Student: This site on the chaperone DnaK from Cyclobacteriaceae is mostly loops, with acidic side chains and lysines beside small nonpolar patches. How can a nanobody cover those patches without stranding the charges?

The target sequence is: MKISKKDFDQMKKKYDDEIRKGGKGQGPSRNVDNQTNWIFFDRKTIEELLQKTDPDKGGIRIYFTEYTEETAQQLYPDNPDDYIGRLNLVISPANAEGTMLTHAGVEEEYYNKGASCPPTCE

The starting nanobody is: EVQLVESGGGLVQAGDSLRLSCTASGRTSDILAMAWFRQAPGKEREFVSVIYLKTRYTDYADSVRGRFSISADSAKNTVYLQMNSLKPEDTAVYYCAVMLYSKNYASFSPESYDHWGQGTQVTVSS

Predicted starting complex, target first:
Amino acid sequence: MKISKKDFDQMKKKYDDEIRKGGKGQGPSRNVDNQTNWIFFDRKTIEELLQKTDPDKGGIRIYFTEYTEETAQQLYPDNPDDYIGRLNLVISPANAEGTMLTHAGVEEEYYNKGASCPPTCE
Amino acid sequence: EVQLVESGGGLVQAGDSLRLSCTASGRTSDILAMAWFRQAPGKEREFVSVIYLKTRYTDYADSVRGRFSISADSAKNTVYLQMNSLKPEDTAVYYCAVMLYSKNYASFSPESYDHWGQGTQVTVSS
């Protein structure tokens, strides 16, 4: 599933403020102790992403993020508390040699459809 | 540097077809995708269609999906936009644009494109 730049930015910020600084992700009432072990992306998601890359020079950029309260509610309305503060991966088509240009109005295609274990471990 | 030359615009009646072409020249080896955008008077430039040259993946704005078709002749570094069932709302200047592999940003965003053509006018009268 593709996600908006708005959702990506808030998820990235939570990761940058918590896990990236060496802390724990903050959940709904306490820190997340049983953090993400792995994430599964289905083949169709990866194949669509790769169609938007150069076959010889392109690849995948993987961002480490955390679910926020807002994004957990939007993406997992049945059990959002299982996700708040949980490490997640967002992937986008990229070039390994490319320099990211960051300025207002620049938007990448963000894919967030990986099944996280926990809580989904089969 | 990449130079882009569009052609094929004109004045047509509603329901007619037109075919635009855009040829890239210069340093074309780094081109990831070529796209068409359009701009009506007083409006912002909007995405129309994209083709990723090596994978042949295509995408379209919803307003043109099913009516417009993008294709490419990679040997000639040329992209075509076949526009069928034209409507007065399709009236705009159509721009060809190039995304280099070093960016790989969202195809619908004008900021993702490194080089732009001069544009070709399409006018659809009712």

Tutor: We can compare substitutions, numbering each chain sequentially rather than by an antibody scheme. All structures and binding outcomes here are model predictions, not measurements.

Student: The first trial makes S102T, K103Q and Y105L in the binder's CDR3. S102 grazes target G98 and T99, K103 rests on target L101, and Y105 contacts target L101 and V106, hydrogen-bonding to the former's backbone.

Tutor: Predicted affinity is higher, so this becomes the parent sequence. L105 loses that hydrogen bond but adds target E107 and E108, while T102 and Q103 touch only lightly. Leucine may fit the patch better, though no substitution is isolated.

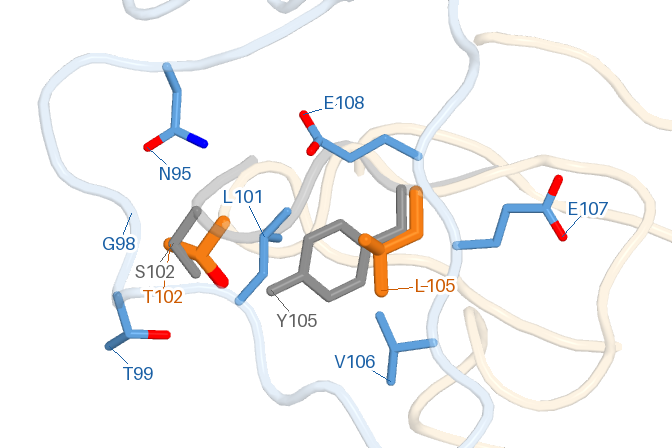
Y105L and S102T near target G98, L101 and V106, with old side chains gray, new ones orange and target residues blue. Dashes in these pictures mark polar contacts in a single prediction; the text counts only contacts that most of the models share.

Student: What about L32T with Q103F? L32, in CDR1, lies against target T53 and D54; Q103 brushes target L101.

Tutor: The pair is predicted to impair binding severely, leaving no reliable pose. Threonine may cover less surface than leucine, or phenylalanine may crowd the loop.

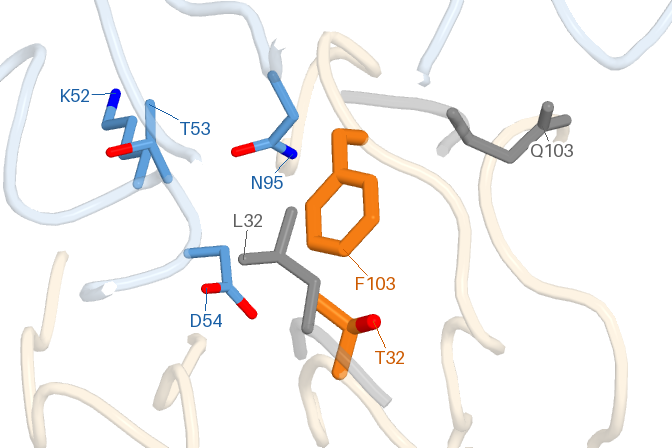
Q103F and L32T, with target K52, T53, D54 and N95.

Student: And T55L with T102L? T55, in CDR2, touches target Q51 and P55 and hydrogen-bonds to the Q51 backbone. T102 skims target N95, G98 and T99.

Tutor: This is a far poorer predicted binder, with no dependable placement. Leucine lacks threonine's hydroxyl, so the bond to target Q51 is a plausible casualty.

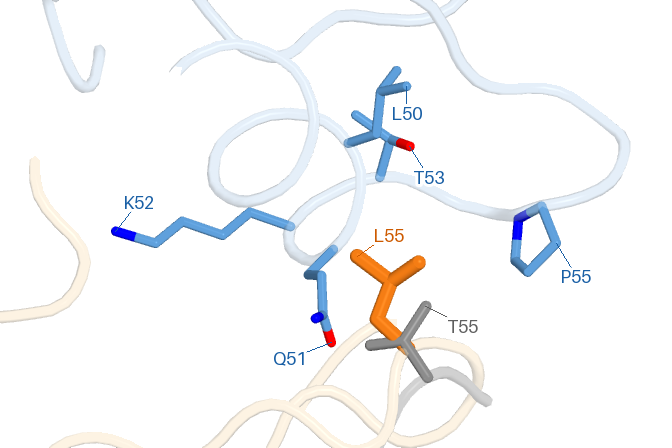
T55L laid onto the parent's pose, near target Q51 and P55.

Student: Next come D30A and T102Y. D30 only grazes target K57, and T102 has those same light contacts.

Tutor: By the model, binding is much less likely, and the pose is uncertain. A lost attraction to the lysine or an oversized ring could be responsible.

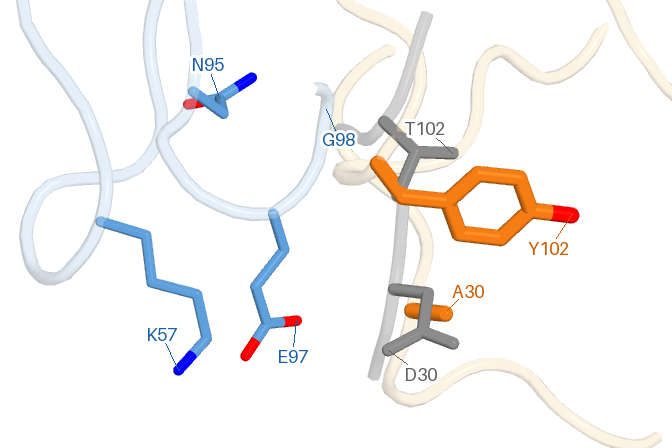
T102Y and D30A, with target K57, N95, E97 and G98.

Student: How about Y52K and N104H? Binder Y52 leans on target K52; N104 bonds to that lysine's backbone and contacts target P93 and A94.

Tutor: Predicted affinity falls sharply, and no convincing complex emerges. Lysine facing lysine may repel, and histidine may not reproduce asparagine's hydrogen bond.

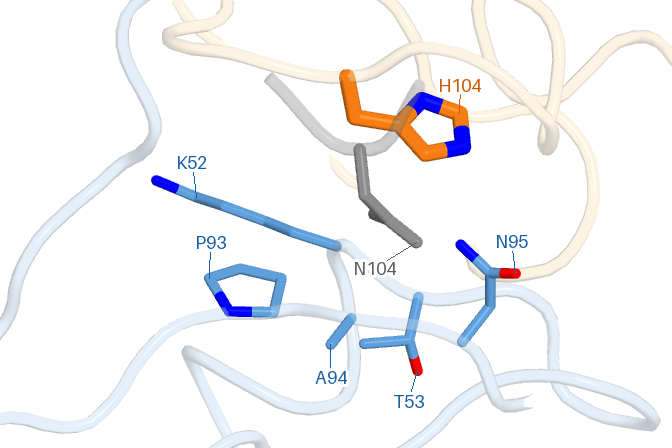
N104H laid onto the parent's pose, near target K52, P93 and A94.

Student: Suppose we make T55D and T102S, altering the threonines by target Q51 and G98?

Tutor: The model finds this far less likely to bind and cannot place it reliably. The starting design accommodates S102, so suspicion falls on aspartate, which normally cannot donate a hydrogen bond to a backbone carbonyl.

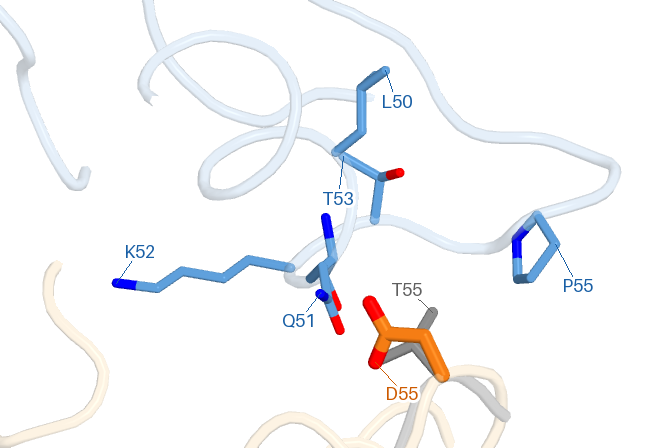
T55D laid onto the parent's pose, near target Q51 and P55.

Student: What of Q103K with L105P? Q103 brushes target L101, while L105 covers target L101 and V106 through E108.

Tutor: They are predicted to impair binding. The pose shifts: P105 meets target K52 and P93, K103's backbone bonds to target N95, and binder A106 loses its backbone bond with target E107. Proline's rigidity may redirect the loop.

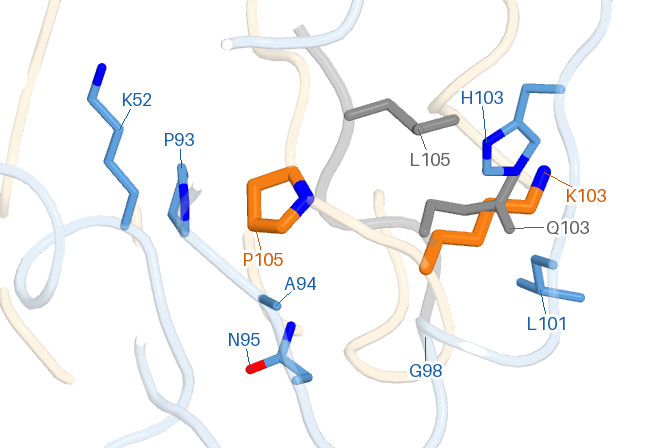
L105P and Q103K, with target K52, P93, N95 and L101.

Student: Then T55V and F108L? T55 bonds to target Q51, and F108 sits against target E107.

Tutor: Predicted affinity is much lower, with no trustworthy pose. Valine keeps threonine's shape without its hydroxyl, again pointing to that bond, although losing the aromatic ring could also matter.

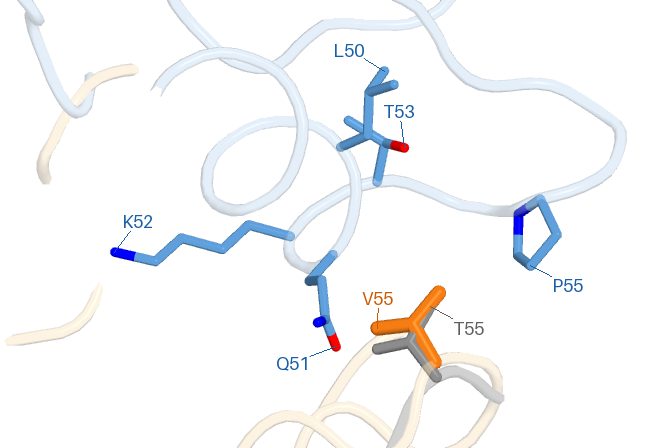
T55V laid onto the parent's pose, near target Q51 and P55.

Student: Consider L32E with Q103N, at the contact with target T53 and D54 and the faint one with target L101.

Tutor: That makes a much poorer predicted binder, without a settled pose. Glutamate beside target D54 probably brings like charges together; asparagine's share is unknown.

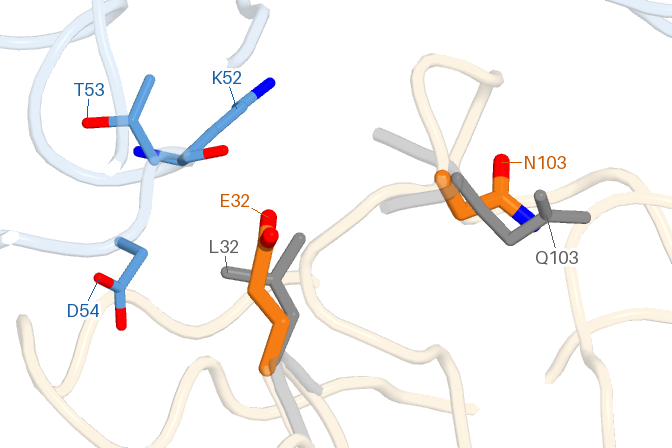
L32E and Q103N laid onto the parent's pose, near target T53 and D54.

Student: What happens with Y101W, Q103L and S107R? Y101 contacts target K57 and N95, bonding to N95 through its own backbone. Q103 grazes target L101, and S107 hydrogen-bonds to target E109.

Tutor: Together they are predicted to impair binding greatly, and no firm pose remains. Arginine might seem suited to glutamate, but it or tryptophan may be too bulky here.

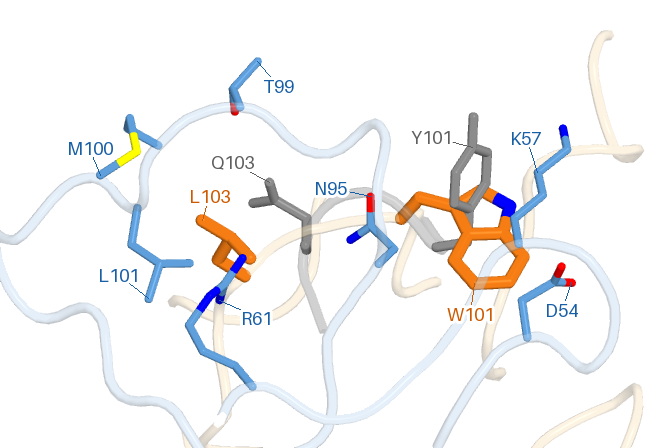
Y101W and Q103L laid onto the parent's pose, near target K57, N95 and L101.

Student: And L32Y with S112L? L32 rests on target T53 and D54; S112 hardly reaches target E107.

Tutor: Predicted affinity is lower. Y32 bonds to target N95 and the backbones of target K52 and D54, and L112 meets target L101. But the pose shifts, pulling N104 off target P93 and A94 and L105 off target V106, which may outweigh the gains.

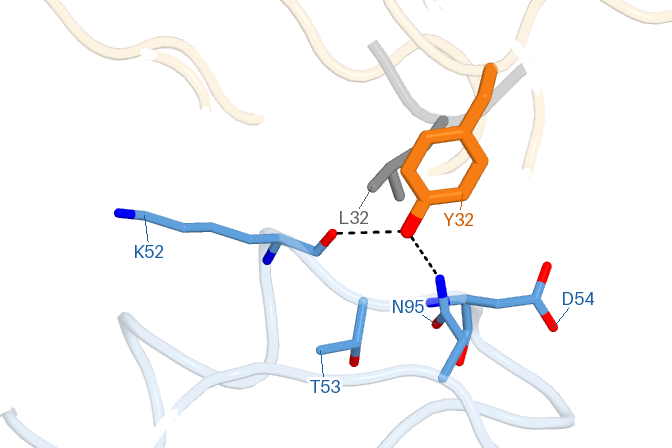
L32Y with target K52, T53, D54 and N95.

Student: How do Y101H, T102I and L105V fare? The old residues touch target K57 and N95, the region around target G98, and the patch at target L101 and V106, respectively.

Tutor: Binding becomes far less likely, by the model, with no clear pose. Isoleucine and valine branch close to the backbone and might strain CDR3, but the causes are inseparable.

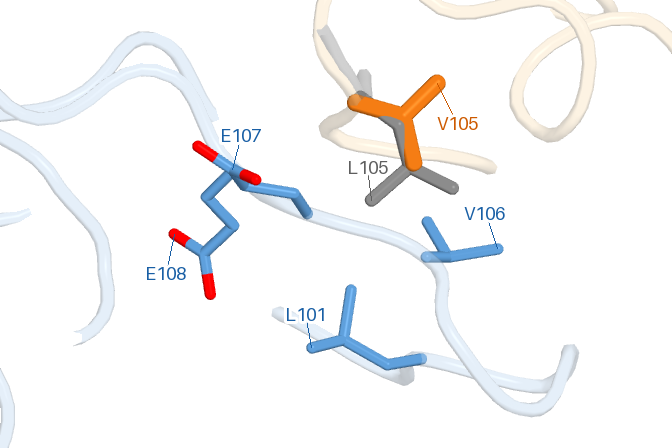
L105V with target L101, V106, E107 and E108.

Student: Take Y52H with L105M. Y52 leans on target K52, and L105 spans target L101 and V106 through E108.

Tutor: It is a poorer predicted binder. H52 still touches the lysine, and M105 keeps target L101 and V106 but loses both glutamates. Reduced coverage may explain it.

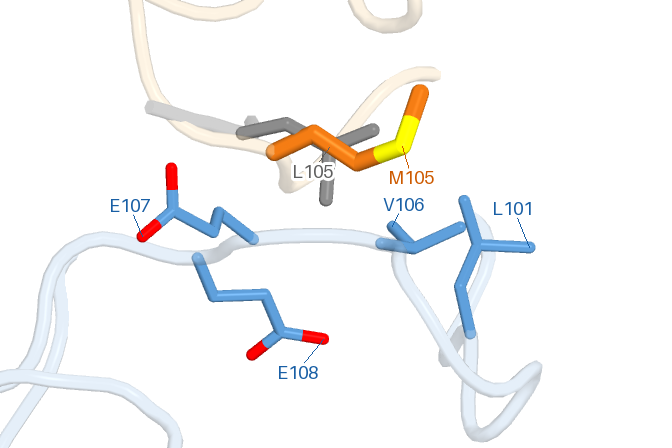
L105M with target L101, V106, E107 and E108.

Student: What about Y52P, L105E and E111T? Besides those same two contacts, this changes E111, which lies against target G105.

Tutor: Predicted affinity drops steeply, and the binder has no credible placement. E105 would face target E107 and E108, inviting repulsion, while proline may distort CDR2.

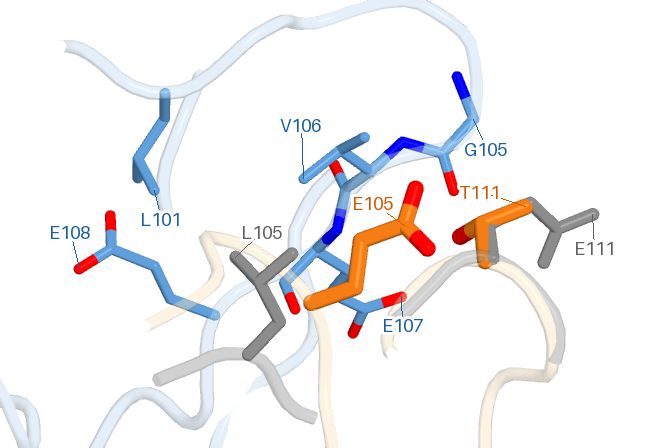
L105E and E111T laid onto the parent's pose, near target G105 through E108.

Student: Now Y57H with Y101L? Y57 contacts target Q51 and K52; Y101 contacts target K57 and N95.

Tutor: These are predicted to improve binding, giving a new parent sequence. H57 keeps both partners. The pose shifts, with binder L101 against target N95, E97 and G98 and pairing backbones with target T99. Q103 pairs backbones with target N95, while N104 leaves target P93 and A94. The smaller leucine may let CDR3 settle closer, though histidine could contribute.

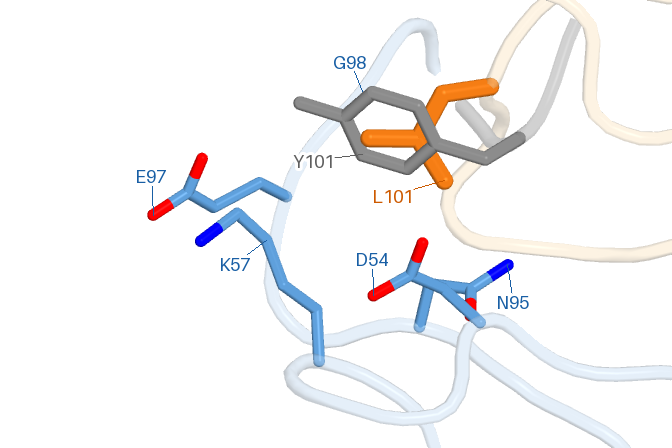
Y101L with target K57, N95, E97 and G98.

Student: From there, Y52D, L101Y and N104M? Y52 touches target K52, and binder L101 has the contacts just described. N104 now rests on target M100, L101 and E108, hydrogen-bonding to the last two.

Tutor: The variant is much less likely to bind, by the model, and lacks a reliable pose. Methionine cannot replace asparagine's hydrogen bonds, tyrosine may undo the new fit, and aspartate sacrifices an aromatic surface.

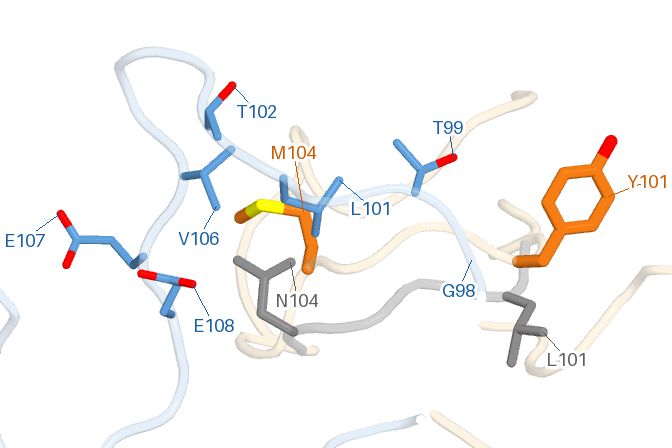
N104M and L101Y laid onto the parent's pose, near target T99, L101 and E108.

Student: And R56G with S112G? R56 has no consistent target contact, and S112 grazes target L101.

Tutor: This is a better predicted binder and becomes the parent sequence. Neither glycine adds contacts. T102 gains a bond to the target T99 backbone but leaves target L101, and S109 loses its bond to target E107. The contacts don't clearly explain the gain; flexibility might help.

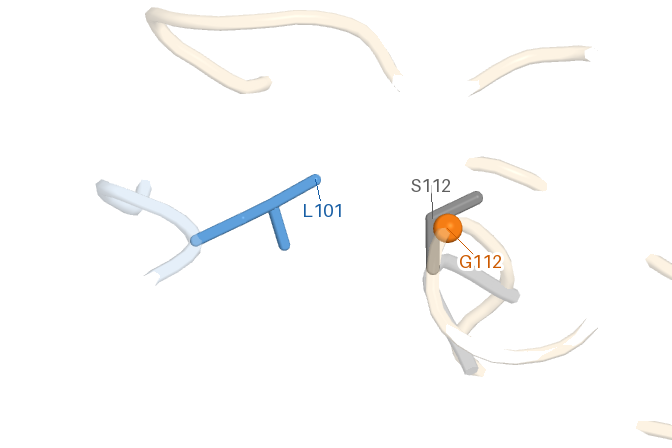
S112G beside target L101.

Student: What about L32Y with T102N? L32 still rests on target T53 and D54, and T102 bonds to target N95 and T99.

Tutor: Predicted affinity is lower. Y32 again bonds to the target K52 and D54 backbones, but N102 loses the T99 bond and binder L101 leaves target K57. Both variants with Y32 fall behind, suggesting its extra bonds offer little, though it is never tested alone.

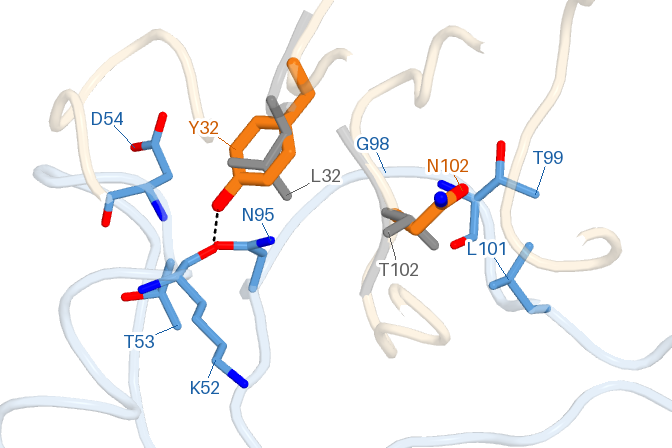
L32Y and T102N, with target K52, D54, N95 and T99.

Student: Which design is best overall, and what does this target want?

Tutor: The best carries R56G, Y57H, Y101L, S102T, K103Q, Y105L and S112G. It is a far better predicted binder than the start, with a confidently modelled interface.

Its sequence is: EVQLVESGGGLVQAGDSLRLSCTASGRTSDILAMAWFRQAPGKEREFVSVIYLKTGHTDYADSVRGRFSISADSAKNTVYLQMNSLKPEDTAVYYCAVMLLTQNLASFSPEGYDHWGQGTQVTVSS

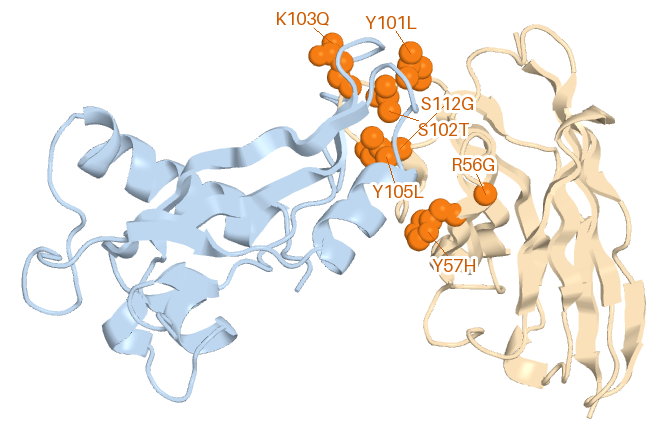
The whole final complex, target pale blue and binder pale orange, with side chains that differ from the start as orange spheres.

Tutor: The predictions favor a CDR3 that lays its backbone along target N95 and T99. That goes with leucine at binder 101, threonine at 102 and glutamine at 103. Small polar N104 and S107 hydrogen-bond to target E108 and E109. Nonpolar L105 ends up against target K52 and P93, with F108 on target K2 and E109.

Around target Q51 through P55, they favor leucine at binder 32, tyrosine at 52, lysine at 54 for a salt bridge with target D54, a hydroxyl at 55 for target Q51, and histidine at 57.

They disfavor like charges face to face, replacing T55 or N104, proline at 52 or 105, and bulky residues at 102. Since substitutions always come in groups, each of these preferences remains an inference.